# Side chains at a minibinder's interface with prefoldin subunit alpha

A serine flanked by two glycines, in a short loop between strands, marks this site on prefoldin subunit alpha from Methanosarcinaceae. Beside it, helices present both hydrophobic and charged side chains.

Target sequence: MAISEQEARQLVAEYQEYQRNVEALSGQLEMVRNTLTGCDSSISTITALKEAAASKTSESVIPVGSGCFVHAEIRDFSKVIVNIGSGANVEKNVDDALSFLTERKGKLEKMIQELNESLAQILQRMREIESQLN

Starting minibinder, 87 residues: MSKKEKLKKLEKEVEKVKAALEKAEKRGAKVVDGVVTLSDLDDAKEFYAAFLAAIAAYKEAGSDDSALGNDLLLAADGIRDFIESKS

Predicted complex (target, then binder):
């Protein structure tokens, strides 16, 4: 399909703007995925604490990242300190902490889905522009 | 109000959120890994009020700072739930 020289220049400019948007969305997606991984790790650890409290055992292994664990004796299973964002923590009991983190996980998963959908739409538009330019 | 004035208002409200955390720390709030832990109900209420003002300013400005927006949205439920559990 023949297009004018001016139309071609406009399409190239749009393509370049879409490229910048792809880079921004990809960076955002990486950050949200990293936050989700941390959220999953916290849920796993707090669930283990709840199970240890139910069995009344004080001995536990606590994950510290990168597949490393420490042996620990935990004296207070009733409360956890949870980062809520914006520079703040709060203390929550175990059930409230799990409820909060599970809800946060759901919101992060929805954000990932929405970012992936936006990215797919932009990539498809970029392919259409490539086709129009040859 | 212009978009530039709305963004300045947002910045001012975010600074009030930070000031509320600094005030809580001076009142004896624990700091864990550099982050203030809100355990006193009055400190939490003051932070929450400043936080809601920042959210309102964010929405009014139509800000494209998605990192700030995500942070505000994810934090809102946590502090509200804490206050409700103590009241």
């Amino acid at each position: 399909m023949a297009i004018s020289e001016q139309e071609a220049r406009q399409l190239v400019a749009e393509y370049q703007e879409y490229q910048r948007n792809v880079e921004a969305l990809s960076g955002q997606l990486e950050m949200v995925r990293n936050t989700l991984t941390g959220c999953d790790s916290s849920i796993s650890t707090i669930t283990a604490l709840k199970e240890a409290a139910a069995s009344k055992t004080s001995e536990s292994v606590i994950p510290v990242g990168s597949g490393c664990f420490v042996h620990a004796e935990i004296r207070d299973f009733s409360k956890v300190i949870v980062n809520i964002g914006s520079g703040a923590n709060v203390e929550k009991n175990v059930d409230d902490a799990l409820s909060f983190l599970t809800e946060r996980k759901g919101k992060l998963e929805k954000m990932i889905q929405e970012l992936n959908e936006s990215l797919a739409q932009i990539l498809q538009r970029m392919r259409e522009i490539e086709s129009q330019l040859n | 109000m212009s978009k530039k004035e709305k963004l300045k208002k947002l910045e001012k409200e975010v600074e009030k959120v930070k000031a509320a955390l600094e005030k809580a720390e001076k009142r004896g709030a624990k700091v864990v890994d550099g982050v203030v832990t809100l355990s006193d109900l009055d400190d939490a209420k003051e932070f929450y009020a400043a936080f809601l003002a920042a959210i309102a300013a964010y929405k009014e400005a139509g800000s494209d700072d998605s990192a700030l927006g995500n942070d505000l949205l994810l934090a809102a439920d946590g502090i509200r739930d804490f206050i409700e559990s103590k009241s």

All structures here are computed, and every binding outcome is inferred from them, with none measured.

At the start, Asp71 in the binder's third helix hydrogen-bonds to that serine, target Ser86, while a binder loop pairs backbone to backbone with target Asn89. Each design makes one replacement in the best binder so far, called the reference.

## 1. Phenylalanine 47 to serine

Is predicted binding increased, decreased or unchanged by changing phenylalanine 47 to serine?

Result: Decreased, so the start remains the reference. Phe47, in the binder's second helix, rests against target Ala88. The serine design cannot be placed reliably, leaving its contacts unknown. Removing a large hydrophobic ring may deprive both the helix and the interface of support.

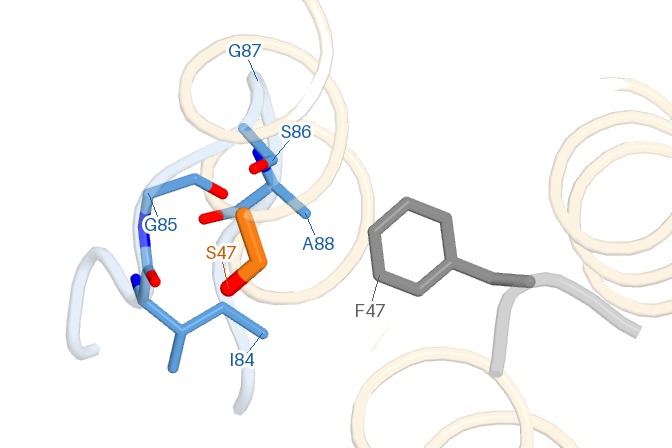
Phenylalanine 47 (gray) to serine (orange), overlaid on the earlier design's pose, with target Ile84, Gly85, Ser86, Gly87 and Ala88 in blue. Dashes in these pictures mark polar contacts in a single prediction; the text follows the consensus of the predictions, so the two can differ.

## 2. Leucine 74 to isoleucine

What does changing leucine 74 to isoleucine do to binding?

Result: It leaves predicted binding about as it is, and leucine stays. Leu74, in the binder's third helix, lies against target Arg104 and Lys107. Isoleucine has the same size and hydrophobic character, which could explain the tie, but its pose is too uncertain to show whether those contacts survive.

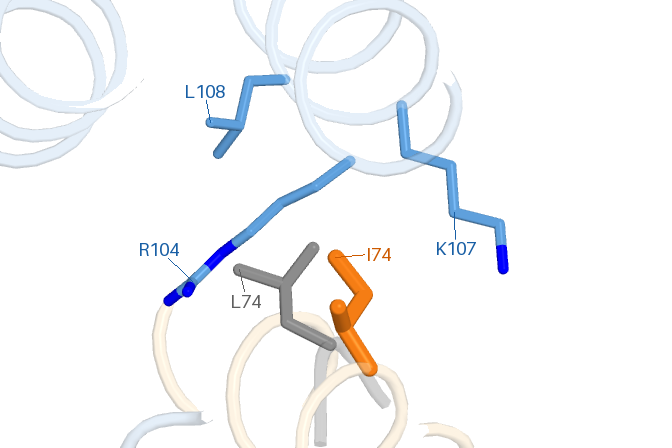
Leucine 74 to isoleucine, with target Arg104, Lys107 and Leu108.

## 3. Tyrosine 48 to glutamate

Does changing tyrosine 48 to glutamate make this a better binder?

Result: No, it is predicted to be much the same, and tyrosine stays. Neither residue at this second-helix position touches the target consistently, which probably explains the tolerance. Elsewhere, binder Asp81 gains a salt bridge to target Lys92 and binder Thr37 loses contact with target Val90, with no evident net effect.

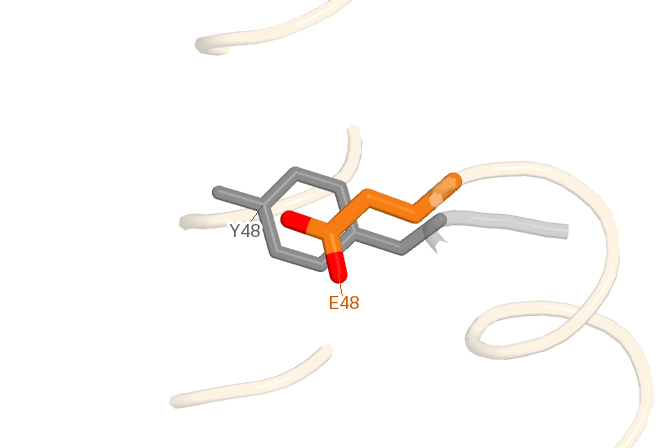
Tyrosine 48 to glutamate, with no target residue near enough to draw.

## 4. Valine 35 to asparagine

Were valine 35 changed to asparagine, how would the binder fare against the reference?

Result: It is predicted to fare better, and becomes the reference. In the binder's loop, Val35 lies along target Gly87, Ala88 and Asn89. Asparagine keeps these contacts and adds a hydrogen bond from its backbone to Asn89. The backbone of binder Val32 also bonds to target Asn89, and binder Val36 pairs with target Gly87, although binder Thr37 loses contact with target Val90. Asparagine allows more backbone conformations than valine, so it may help the loop line up with the target strand.

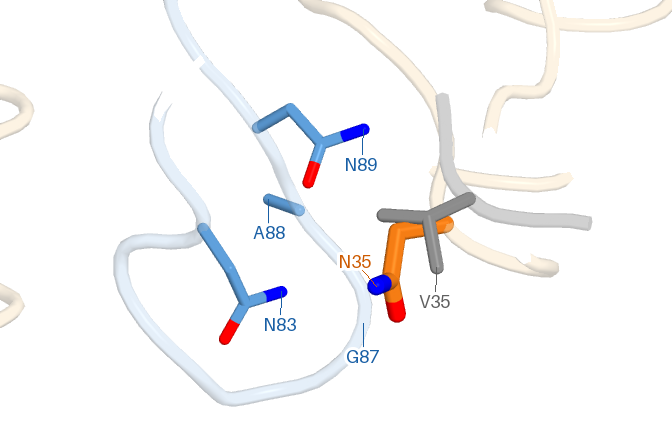
Valine 35 to asparagine, with target Asn83, Gly87, Ala88 and Asn89.

## 5. Asparagine 70 to leucine

How would changing asparagine 70 to leucine alter engagement with the target?

Result: It strengthens modelled engagement and is carried forward with Asn35. In the reference, Asn70 of the binder's third helix only grazes target Lys107. Leucine settles against Met31, Val32 and Met111 on the target's helices, and covering this hydrophobic patch with a nonpolar side chain is the likely benefit. Nearby, binder Ser66 meets target Gln28, while binder Leu74 gives up target Lys107 and gains a backbone hydrogen bond to target Arg104.

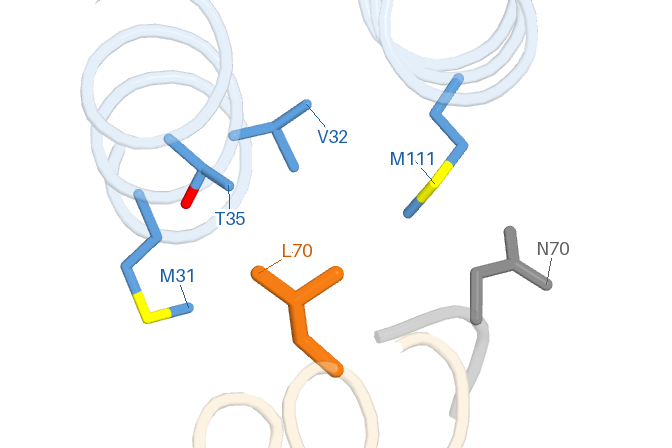
Asparagine 70 to leucine, the old binder overlaid on the new pose, with target Met31, Val32, Thr35 and Met111.

## 6. Leucine 38 to alanine

Should changing leucine 38 to alanine be avoided?

Result: No, it greatly boosts predicted binding, and Ala38 joins the reference. Both residues make the same backbone hydrogen bond from the binder's loop to target Asn89. The differences lie elsewhere: binder Thr37 regains target Val90, binder Asp71 adds contact with target Gly85 and a backbone hydrogen bond to target Ser86, and binder Phe47 leaves target Ala88. A smaller side chain may let the binder sit more snugly around the target's loop.

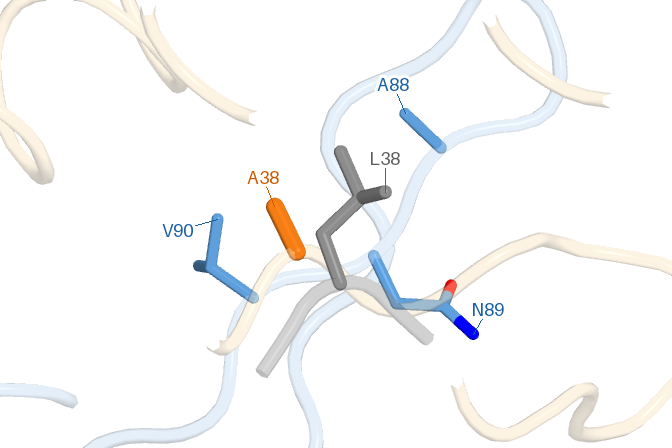
Leucine 38 to alanine, with target Ala88, Asn89 and Val90.

## 7. Leucine 74 to phenylalanine

Is computed binding increased, decreased or unchanged on changing leucine 74 to phenylalanine?

Result: Decreased, and leucine is retained. Phenylalanine preserves leucine's packing and backbone hydrogen bond with target Arg104 and also reaches target Leu108. However, binder Leu70, a helical turn away, loses target Val32. The larger ring may gain its contact at the expense of its neighbour's fit.

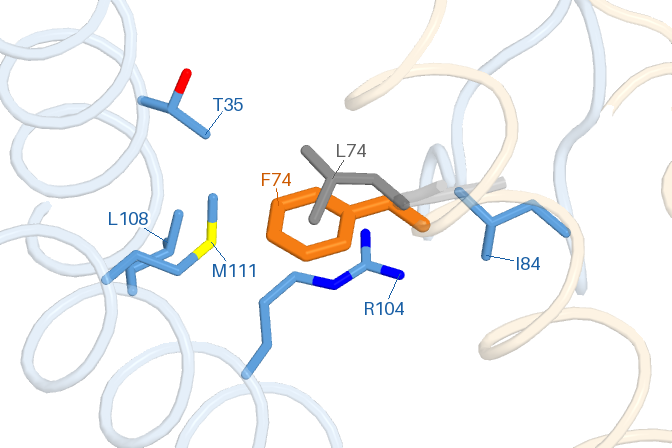
Leucine 74 to phenylalanine, with target Thr35, Ile84, Arg104, Leu108 and Met111.

## 8. Aspartate 77 to glutamate

Briefly, how does changing aspartate 77 to glutamate affect binding?

Result: It severely erodes predicted binding, so the reference stands. Asp77, in the binder's third helix, forms a salt bridge with target Lys107. Glutamate keeps the bridge, packs against that lysine and adds a bridge to target Arg104, while binder Phe47 regains target Ala88. These contacts do not explain the loss, though the longer side chain may be harder to accommodate.

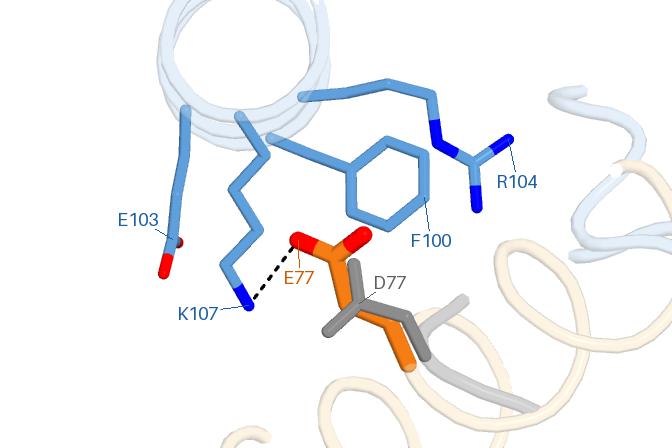
Aspartate 77 to glutamate, with target Phe100, Glu103, Arg104 and Lys107.

## 9. Aspartate 77 to tryptophan

Does changing aspartate 77 to tryptophan give a better binder?

Result: No, the prediction is a far worse one, and aspartate stays. The salt bridge to target Lys107 gives way to packing against target Lys107 and Met111. Binder Leu73 also reaches Met111, but binder Asn35 loses its packing on target Asn89. The added hydrophobic contact apparently cannot make up for replacing a compact acid beside a positive charge.

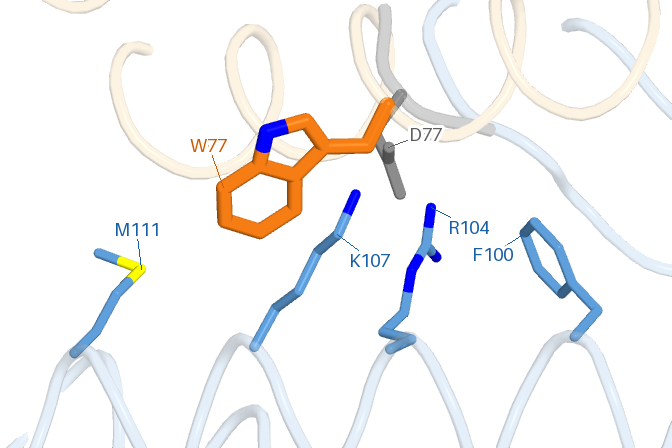
Aspartate 77 to tryptophan, with target Phe100, Arg104, Lys107 and Met111.

## 10. Lysine 30 to histidine

With lysine 30 changed to histidine, how would the binder compare with the reference?

Result: It is expected to be on par, and lysine is kept. Lys30, in the binder's loop, only brushes target Glu91, and histidine makes no lasting contact. Despite their opposite charges, the lysine and glutamate seem to contribute little as a pair.

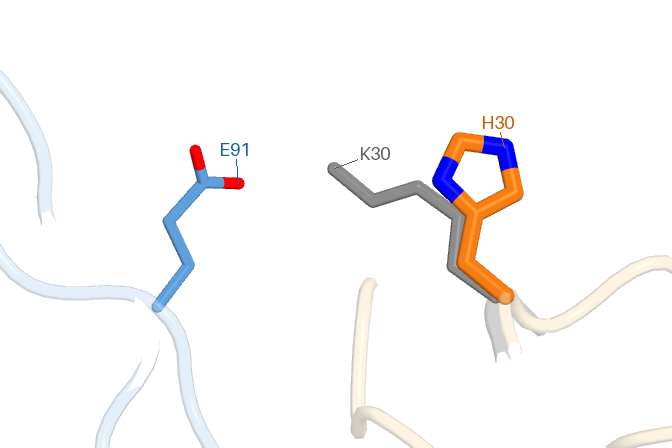
Lysine 30 to histidine, with target Glu91.

## 11. Asparagine 35 to arginine

What would changing asparagine 35 to arginine do to engagement with the target?

Result: It leaves modelled engagement essentially unchanged, so asparagine remains. Arginine retains the contacts with target Gly87, Ala88 and Asn89, including the backbone hydrogen bond. It also packs against target Asn83 and adds hydrogen bonds to Asn83 and Asn89. The tie suggests that the shared backbone bonding matters more than extra side-chain bonds, which must compete with water.

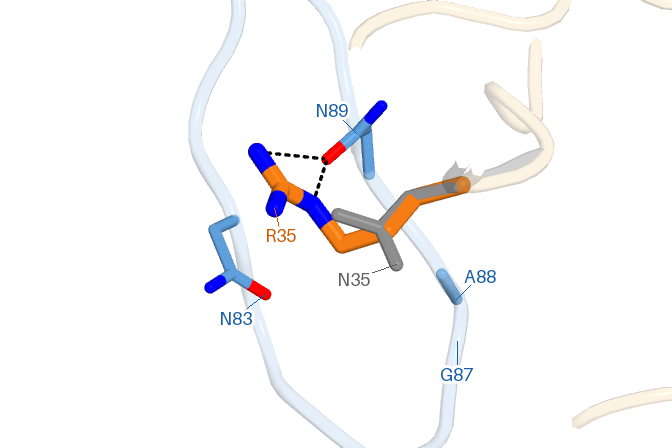
Asparagine 35 to arginine, with target Asn83, Gly87, Ala88 and Asn89.

## 12. Leucine 72 to serine

Is leucine 72 to serine a replacement to avoid?

Result: Yes, predicted binding drops sharply, and the reference holds. Leu72, in the binder's third helix, makes only glancing contact with target Ser86, and the serine design has no dependable pose. So slight a contact cannot readily explain the drop. Leucine may instead support the binder's own fold.

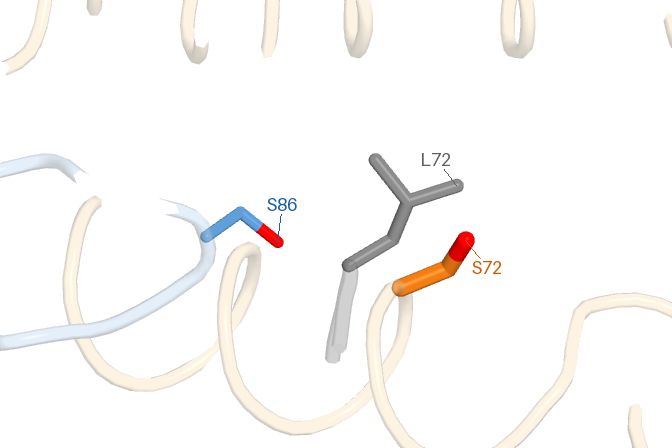
Leucine 72 to serine, with target Ser86.

## 13. Leucine 70 to tyrosine

Does changing leucine 70 to tyrosine leave predicted binding increased, decreased or unchanged?

Result: Greatly decreased, so leucine stays. Tyrosine keeps target Val32 and Met111 but trades target Met31 for packing and a hydrogen bond with target Gln28. The binder shifts: its Phe47 gains contacts, but its Leu21 and Asn35 leave target Gly87, and its Val32 loses the backbone bond to target Asn89. The ring seems too large to occupy this patch without disturbing the binder's loop.

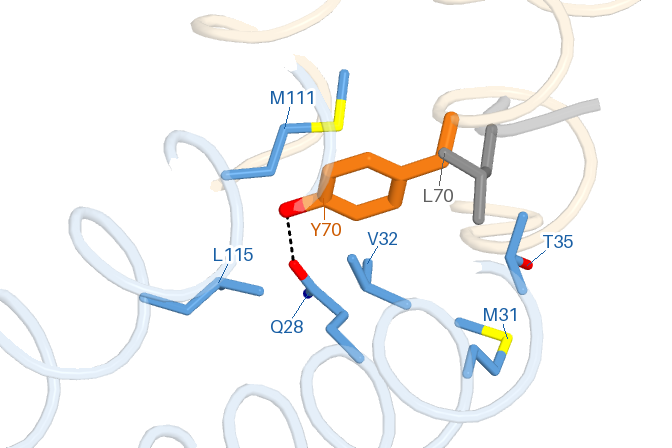
Leucine 70 to tyrosine, with target Gln28, Met31, Val32, Thr35, Met111 and Leu115.

## 14. Alanine 67 to valine

In short, how does binding respond to changing alanine 67 to valine?

Result: Computed binding erodes badly, and alanine is kept. Ala67, in the binder's third helix, scarcely reaches target Met31, whereas valine packs against it. That added contact does not account for the outcome. Valine's branched side chain could crowd the interface, and it is also less favorable in a helix than alanine.

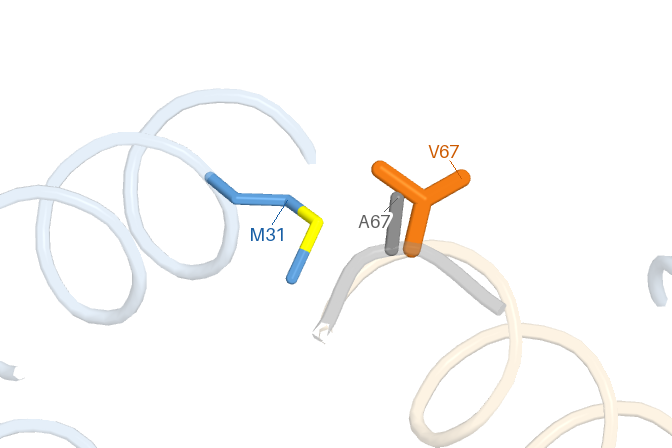
Alanine 67 to valine, with target Met31.

## 15. Aspartate 77 to asparagine

Is the binder improved by changing aspartate 77 to asparagine?

Result: No, it is predicted to be far worse, and aspartate remains. Asparagine is similar in size but lacks the charge for a salt bridge with target Lys107, and no trustworthy pose emerges. Together with glutamate and tryptophan, this suggests that the position needs both a negative charge and a short side chain.

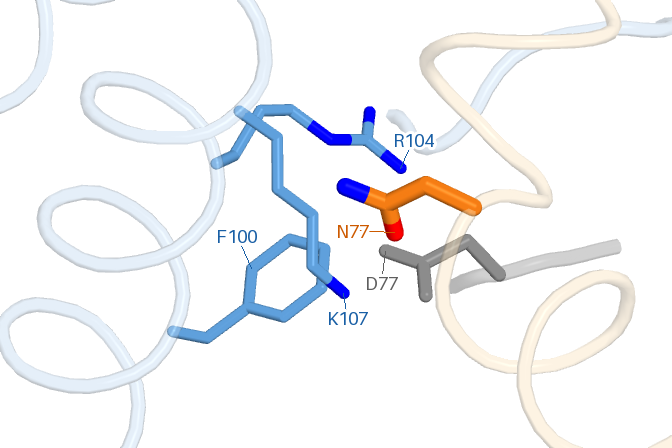
Aspartate 77 to asparagine, overlaid on the earlier design's pose, with target Phe100, Arg104 and Lys107.

## 16. Leucine 72 to alanine

How would a binder with leucine 72 changed to alanine fare relative to the reference?

Result: It is expected to fare far worse, and the reference is retained. Like leucine, alanine only skims target Ser86, yet the pose moves. Binder Phe47 and Ser66 gain contacts, while binder Leu21 and Asn35 lose target Gly87 and binder Val32 loses its backbone bond to target Asn89. Since serine and alanine both do poorly, leucine's bulk probably helps hold the binder in shape.

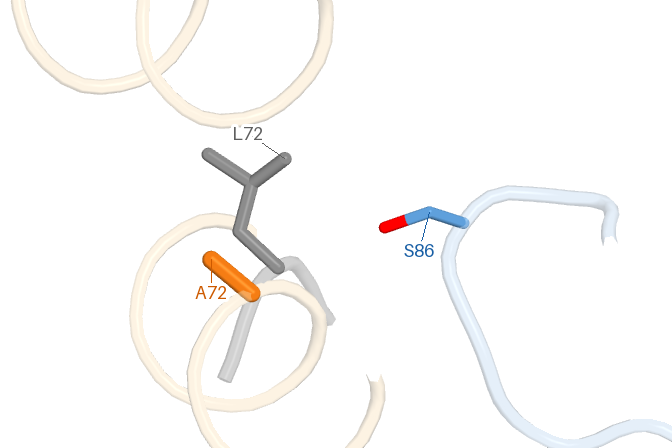
Leucine 72 to alanine, with target Ser86.

## What this target wants from a binder

Design 6 is the best overall and is predicted to bind far better than the start. It combines valine 35 to asparagine, asparagine 70 to leucine and leucine 38 to alanine.

Its sequence: MSKKEKLKKLEKEVEKVKAALEKAEKRGAKVVDGNVTASDLDDAKEFYAAFLAAIAAYKEAGSDDSALGLDLLLAADGIRDFIESKS

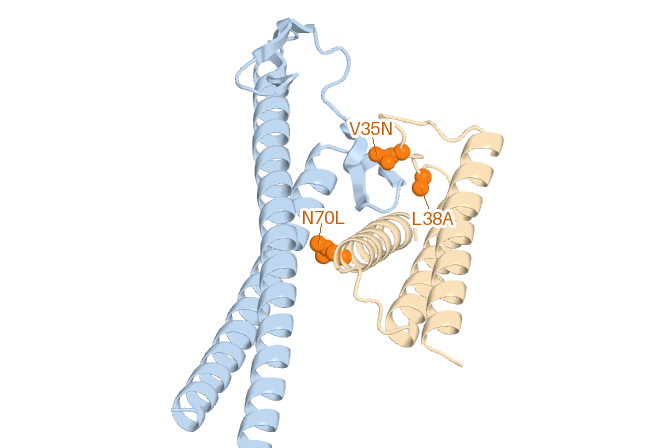
The whole final complex, with the target pale blue, the binder pale orange and side chains that differ from the start as orange spheres.

In this confidently modelled interface, binder residues 32, 35, 36, 37 and 38 hydrogen-bond to target Asn89, mostly through their backbone. Binder Asp71 holds target Ser86, and binder Ile79 and Phe82 cover target Ile84 and Val90, although those three binder positions were never varied.

In the binder's loop, the predictions favor asparagine or arginine at 35 and a small alanine at 38. On its third helix, they favor leucine at 70 for the target's Met31, Val32 and Met111 patch, leucine or possibly isoleucine at 74, and aspartate at 77 opposite target Lys107. They also favor keeping binder Phe47, Ala67 and Leu72, while positions 30 and 48 tolerate the replacements tried.

The predictions argue against tyrosine at 70, phenylalanine at 74, valine at 67, small side chains at 47 or 72, and a longer or uncharged residue at 77. Several of these add contacts and still rank lower, so each side chain is best judged by how the whole binder sits on the target.